# A minibinder against a bacterial anti-sigma factor antagonist

The target, a bacterial anti-sigma factor antagonist: MFNTMRIEIEAPTSAGQAVIQLHGKLDANTTMIVEQTLLSEIAAGQKHLVIDCANMDFISSAGLKALIMAIKKTKVFGGTITLVALQKNVKDVLDMSGLLPLFIIQDTRAGTAK

The starting binder: MSKKKEIDKEFDDAEEEVQSNKGKAKIFFELPIGGKIIKIELTIKSESPEEAIKLIERQRKLFKKALN

Predicted complex (target, then binder):
């Protein structure tokens, strides 16, 4: 079966942050879609993004580029990116790549501020 | 109908849907990427249909540009 990229975008409320949920694999086939989605929301003024990674089961080097481009753009606007519920294999890749310190890391969305 | 017109139809339907469904809609379409067809499902969630429409329009512009 071919890959389906599922992206859920929750617009922020007055008390919350924009949330983008990624489902599937973040790899060479999907990284352009994900990168452009993240950059578009940041450019629209979403300075503080939450990326829900609970259903993202794989990340390649191409996928790391999307996260790097997003964090570079958020820094221009003085914002943050929070990565929530990273699966172990994905978190290990980010750790080995030296990228974890650039993000706020949380196990669940329940820990996000209102 | 061209690929861009097909996308416009799906996004137009989503804009109608968010107005009747509390700012929620799903959009299904396909993009040719790297010689493959990637099936895309976007779920839009907002408590404000006005904000949902703005979000949908940003995504429409992005995906129509991806077809160029």
């Amino acid at each position: 079966m071919f890959n389906t990229m599922r992206i859920e975008i929750e617009a922020p409320t007055s008390a919350g942050q924009a949330v983008i949920q990624l489902h599937g694999k973040l790899d060479a086939n999907t990284t352009m879609i994900v990168e452009q989605t993240l950059l578009s929301e940041i450019a629209a003024g979403q300075k503080h993004l939450v990326i829900d990674c609970a259903n993202m089961d794989f990340i390649s080097s191409a996928g790391l580029k999307a996260l790097i481009m997003a964090i570079k753009k958020t820094k221009v606007f003085g914002g943050t990116i929070t990565l929530v519920a990273l699966q172990k294999n994905v978190k290990d890749v980010l750790d080995m790549s030296g990228l974890l310190p650039l993000f706020i890391i949380q196990d669940t969305r329940a820990g996000t501020a209102k | 109908m061209s690929k861009k017109k097909e996308i416009d139809k799906e996004f137009d339907d989503a804009e109608e849907e968010v107005q009747s469904n509390k700012g929620k809609a799903k959009i299904f379409f396909e993009l040719p990427i790297g010689g493959k067809i990637i099936k895309i499902e976007l779920t839009i969630k907002s408590e404000s249909p006005e904000e949902a429409i703005k979000l949908i329009e940003r995504q429409r512009k992005l995906f129509k540009k991806a077809l160029n």

All structures and outcomes here were predicted by computation, and none was measured in an assay.

## The second helix and the loop before it

The first design put alanine in place of Arg58, in the binder's second helix, and was predicted to lose much of its affinity. Arginine had formed a salt bridge with the target's Glu41 and rested against its Ala44. Alanine has neither the charge nor the reach for this, which probably explains why no reliable complex emerged. Arg58 stayed.

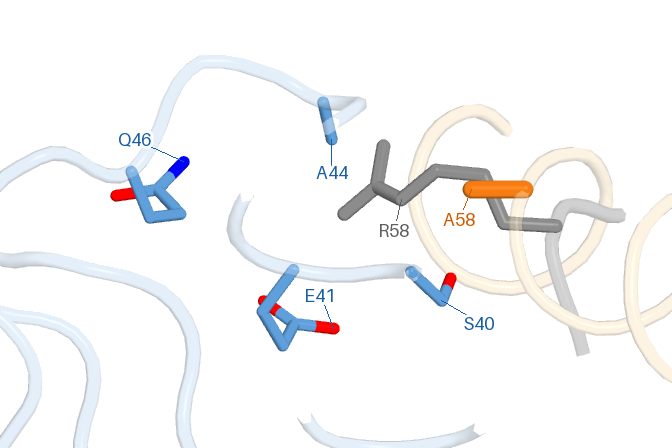
Alanine in place of Arg58 near the target's Ser40, Glu41 and Ala44, with the old side chain gray, the new one orange and target residues blue. Dashes in these pictures mark polar contacts in a single prediction; the description keeps to bonds found in a majority of the models.

I'd call the next swap, asparagine in place of neighbouring Gln59, a predicted winner. Glutamine had packed against the target's Ile9 and hydrogen-bonded to its Glu41, whereas asparagine only grazed them. Elsewhere, binder Lys36 gained a hydrogen bond to target Asn29, and binder Ile38 and Leu42 settled against target Ile33 and Ile9, respectively. The benefit may therefore have been indirect. This became the best design so far.

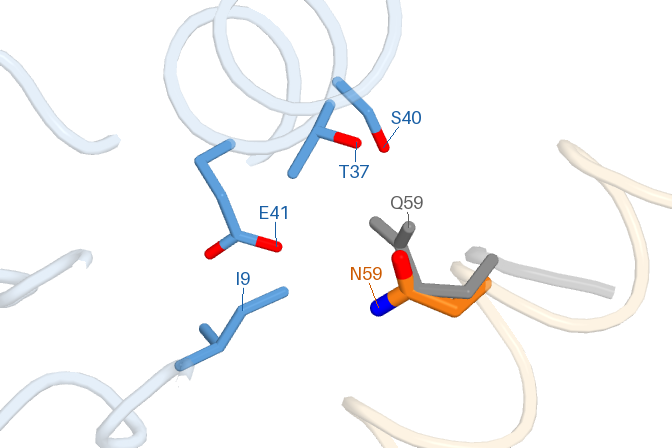
Asparagine in place of Gln59, with the target's Ile9, Thr37, Ser40 and Glu41.

With glutamine in place of Ser46, in a binder loop, predicted engagement was comparable to that of the best design so far. Serine had hardly reached the target's Ala11, while the longer amide hydrogen-bonded to the backbone of its Glu10. Binder Glu47 gained contact with target Ala11, but binder Lys39 left target Thr4. These changes may have cancelled, and the swap was set aside.

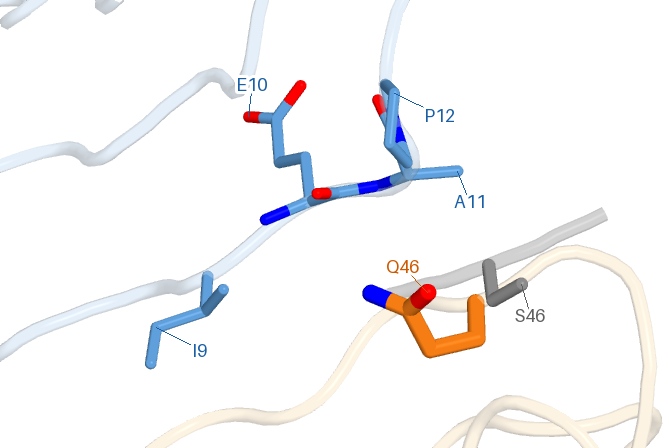
Glutamine in place of Ser46, beside the target's Ile9 through Pro12.

Once phenylalanine was put in place of Glu51, in the second helix, the binder was expected to grip more loosely. Both side chains merely brushed the target's Ala11, so the contacts did not explain the loss. Glu51 was retained.

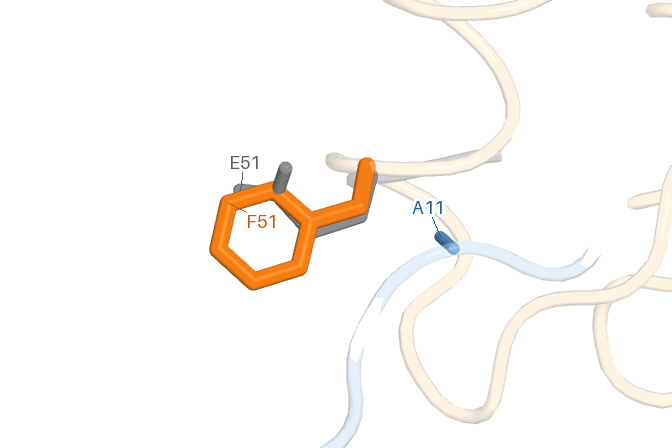
Phenylalanine in place of Glu51, near the target's Ala11.

## The pairing strand and its surroundings

Valine in place of Thr43 helped predicted binding. This position lay in the binder's second strand, which paired with a target strand. Valine kept the backbone hydrogen bonds to the target's Ile7 and Ile9 and the packing on its Glu8, and added packing on its Arg6. Trading a hydroxyl for a methyl preserved the branched shape that suits strands, and probably fitted the hydrocarbon stems of those charged residues better. Val43 was carried forward.

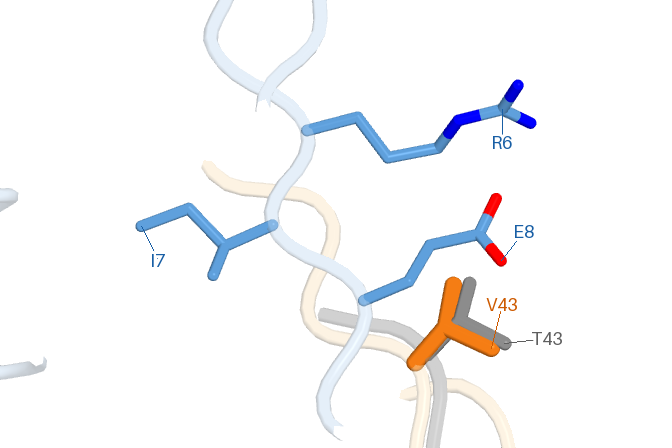
Valine in place of Thr43, with the target's Arg6, Ile7 and Glu8.

A design with lysine in place of Gly34 and glutamine in place of Ser46, both in loops, was predicted to gain affinity. Position 34 had no lasting target contact before or after. Gln46 now hydrogen-bonded to the backbone of the target's Ile9 as well as Glu10. Binder Glu47 moved from target Thr13 to Ala11, and binder Lys39 left target Thr4. Glutamine alone had been neutral before Val43 was present, so neither swap could take sole credit. Both were kept.

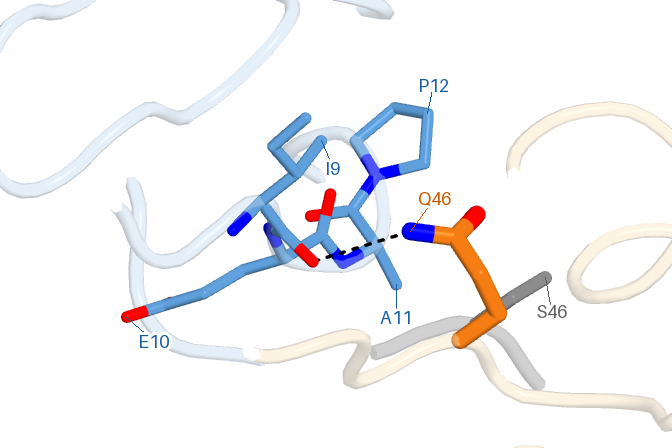
Glutamine in place of Ser46, with the target's Ile9, Glu10, Ala11 and Pro12.

I'd call methionine in place of Asn59 neutral for predicted binding. The longer, nonpolar side chain skimmed the target's Thr37 and Ser40 in addition to Ile9 and Glu41, without packing firmly, and binder Ile33 lost contact with target Met32. That such different residues performed alike suggested that position 59 supplied little direct grip. Asn59 remained.

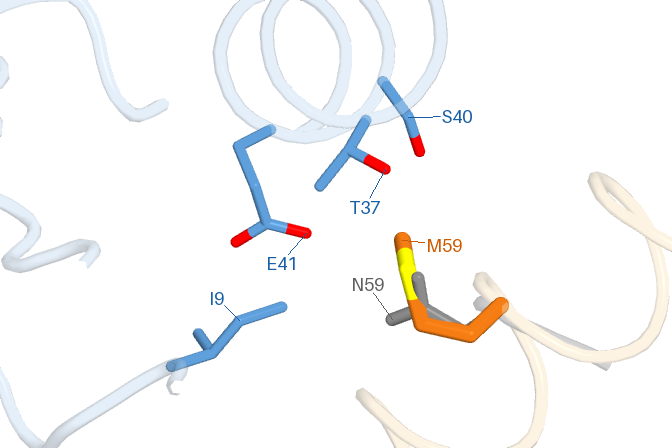
Methionine in place of Asn59, among the target's Ile9, Thr37, Ser40 and Glu41.

With valine in place of Ile40 and glutamate in place of Gln46, predicted engagement fell sharply. In the pairing strand, isoleucine had packed on the target's Ile33, but the smaller valine only brushed that residue and Met5. Glu46 lay against target Ala11 and lost the backbone hydrogen bonds, plausibly because a carboxylate cannot donate them as an amide can. Binder Lys39 regained target Thr4. Either swap could have caused the loss, and both were dropped.

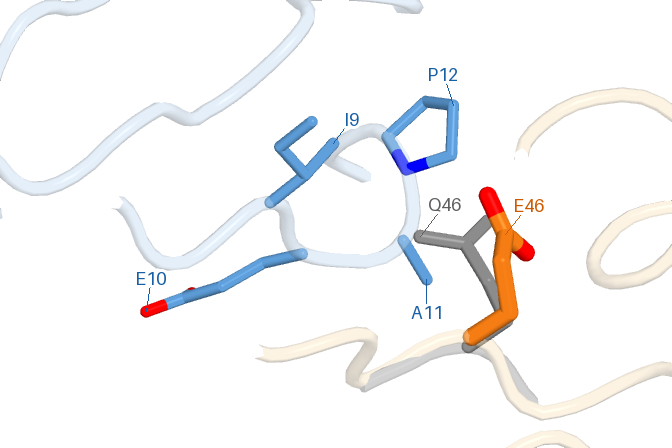
Glutamate in place of Gln46, beside the target's Ile9 through Pro12.

Once asparagine alone was put in place of Gln46, the modelled grip was far looser. Asparagine kept the amide but was one methylene shorter, apparently too short to reach the backbone of the target's Ile9 and Glu10. It only grazed target Ala11, and binder Glu47 lost its packing there. Gln46 stayed.

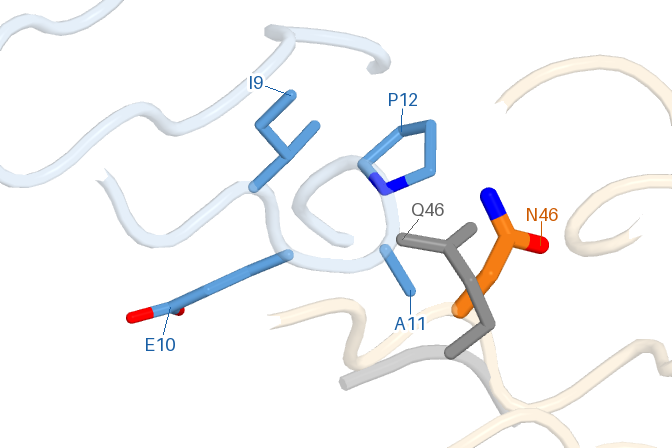
Asparagine in place of Gln46, with the target's Ile9, Glu10 and Ala11.

Leucine in place of Lys39, together with aspartate in place of Glu41, hurt predicted binding. Both sat in the pairing strand. Leu39 kept the backbone hydrogen bonds to the target's Asn3 and Met5 and added packing on its Thr4. Asp41 kept the backbone bonds to target Met5 and Ile7 and the salt bridge with Arg6. The contacts offered no explanation, and the pair was discarded.

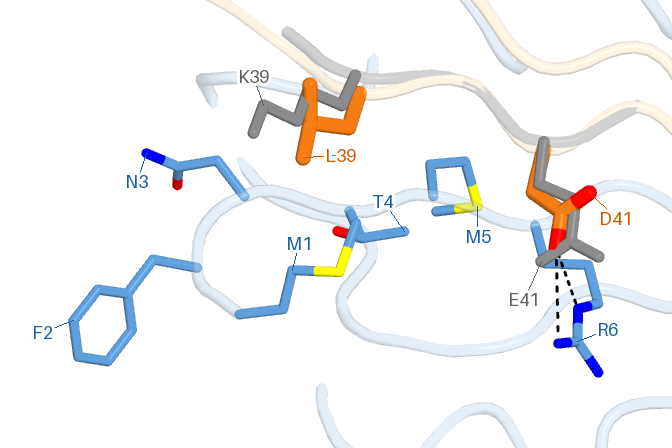
Leucine in place of Lys39 and aspartate in place of Glu41, along the target's Met1 through Arg6.

## Nonpolar contacts and the strand backbone

The design with valine in place of Leu55, in the second helix, was predicted to keep the affinity of the best design so far. Both residues packed against the target's Ile9, so a smaller nonpolar side chain seemed sufficient. The swap was not adopted at this point.

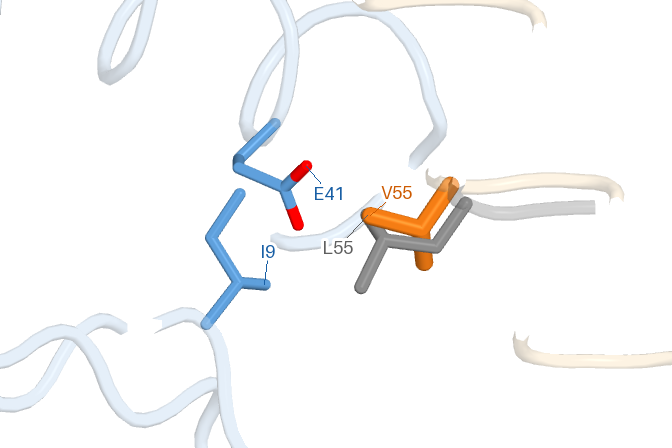
Valine in place of Leu55, with the target's Ile9 and Glu41.

I'd call the combination of tyrosine in place of Leu31, serine in place of Glu41 and tyrosine in place of Leu62 a heavy loser for predicted binding. Tyr31, in the first strand, still packed on the target's Ile33 and added a hydrogen bond to its Asn29 backbone. Tyr62, in the second helix, touched target Ser40 as well as Gln36. Ser41 kept the strand pairing but lost both the salt bridge and the packing with target Arg6.

Binder Ile33 and Ile38 also shifted off the target's nonpolar patch around Ile33, toward its Asn29 and Thr4, respectively. The lost charge pair and the disturbed packing were both plausible causes, and none of the swaps was kept.

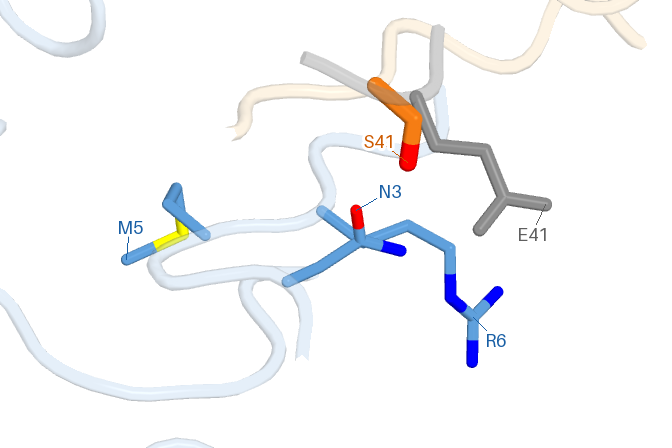
Serine in place of Glu41, with the target's Asn3, Met5 and Arg6.

With proline in place of Val43, phenylalanine in place of Gln46 and lysine in place of Arg58, predicted engagement was greatly reduced, and no dependable binding position was found. Proline lacks the backbone NH used in strand pairing, phenylalanine cannot copy glutamine's hydrogen bonds, and lysine might not reproduce arginine's salt bridge to target Glu41. Their effects could not be separated, and all were dropped.

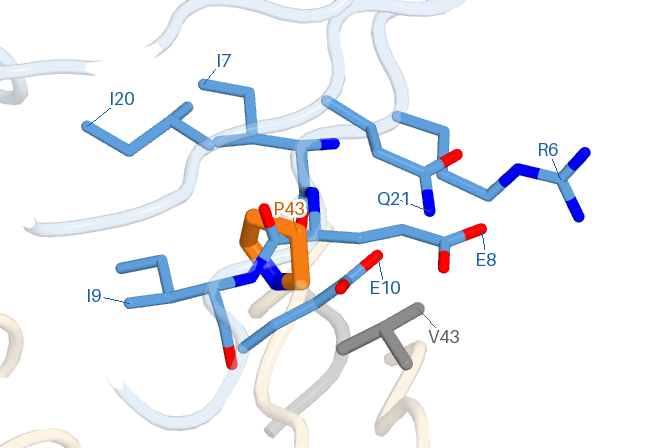
Proline in place of Val43, laid onto the earlier design's pose beside the target's Arg6 through Glu10.

Once tyrosine was put in place of Glu41 and glutamate in place of Leu42, the binder was expected to hold far more loosely, and its placement became uncertain. Tyrosine removed the charge that had paired with the target's Arg6. Glutamate put a charge where leucine had packed against the target's Ile7 and Ile9, probably a costly place to bury one. Neither was retained.

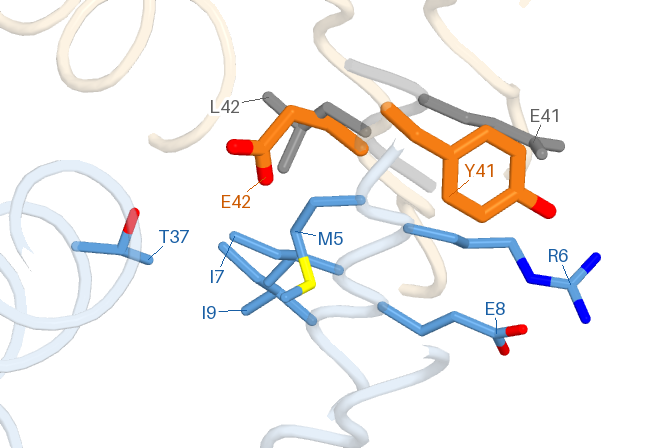
Tyrosine in place of Glu41 and glutamate in place of Leu42, laid onto the earlier design's pose along the target's Met5 through Ile9.

Leucine in place of Ile40, valine in place of Leu55 and leucine in place of Ala66 together helped predicted binding. Leu40 packed on the target's Met5 and Ile7 in addition to its Ile33. Val55 maintained contact with target Ile9. In the second helix, Leu66 reached target Gln36, where alanine had made no lasting contact. Since Val55 had been neutral alone, the added packing at 40, 66 or both was the likelier cause. All three were carried forward.

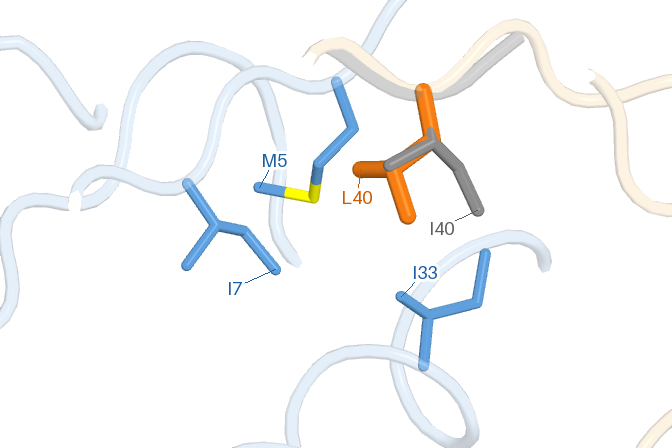
Leucine in place of Ile40, with the target's Met5, Ile7 and Ile33.

## Charged residues along the strand and loop

The design with only leucine in place of Lys39 was predicted to lose a great deal of affinity, and yielded no trustworthy complex. Lysine's contacts had been backbone hydrogen bonds to the target's Asn3 and Met5, which leucine can also form, so they did not explain the result. Still, both designs carrying Leu39 had fared worse. Lys39 stayed.

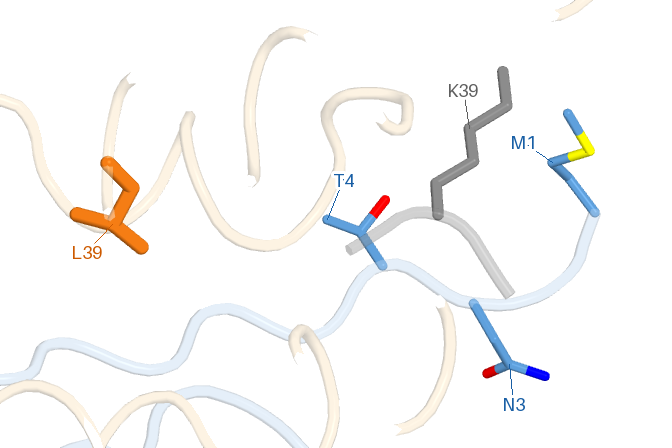
Leucine in place of Lys39, laid onto the earlier design's pose near the target's Met1, Asn3 and Thr4.

I'd call aspartate in place of Glu41, combined with asparagine in place of Glu47, neutral for predicted binding. Asp41 again preserved the strand pairing and the salt bridge with the target's Arg6. In the loop, Asn47 only skimmed target Ala11, where glutamate had packed, while binder Lys39 regained target Thr4. This hinted that Leu39 had been the liability in the earlier pair. Neither swap was adopted.

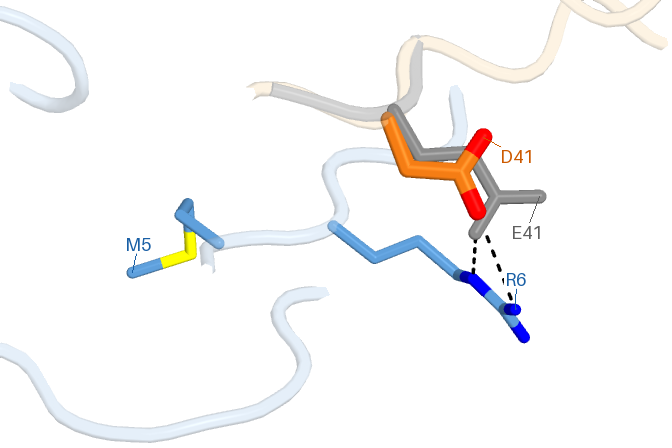
Aspartate in place of Glu41, with the target's Met5 and Arg6.

## The whole interface

The best design overall carried Lys34, Leu40, Val43, Gln46, Val55, Asn59 and Leu66. It was predicted to bind far better than the starting binder, with a confidently modelled interface.

Its sequence: MSKKKEIDKEFDDAEEEVQSNKGKAKIFFELPIKGKIIKLELVIKQESPEEAIKVIERNRKLFKKLLN

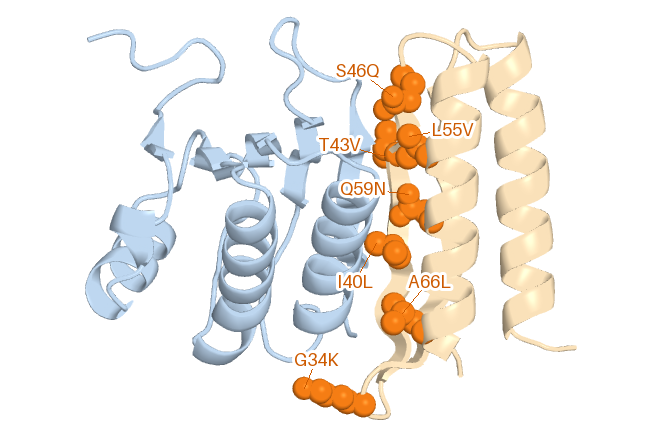
The final complex, with the target pale blue, the binder pale orange and the side chains that differ from the start as orange spheres.

The predictions favored a binder whose residues 39 to 45 paired, backbone to backbone, with the target from Asn3 to Ala11. Along that strand they favored leucines at 40 and 42 against the target's Met5, Ile7 and Ile9, and valine at 43 against its Arg6 and Glu8. Nonpolar residues at binder positions 31, 33, 38 and 63 covered target Ile33, leucine or valine at 55 met target Ile9, and leucines at 62 and 66 met target Gln36.

Among polar contacts, the favored design had an acid at binder position 41 for target Arg6, Lys45 for target Glu8, Arg58 for target Glu41, and Gln46 to reach the target backbone. The predictions argued against alanine at 58, asparagine at 46, leucine at 39 and phenylalanine at 51. Less certainly, because these came only in combinations, they argued against proline in the pairing strand, a charge at 42, a smaller residue at 40 and removal of the acid at 41.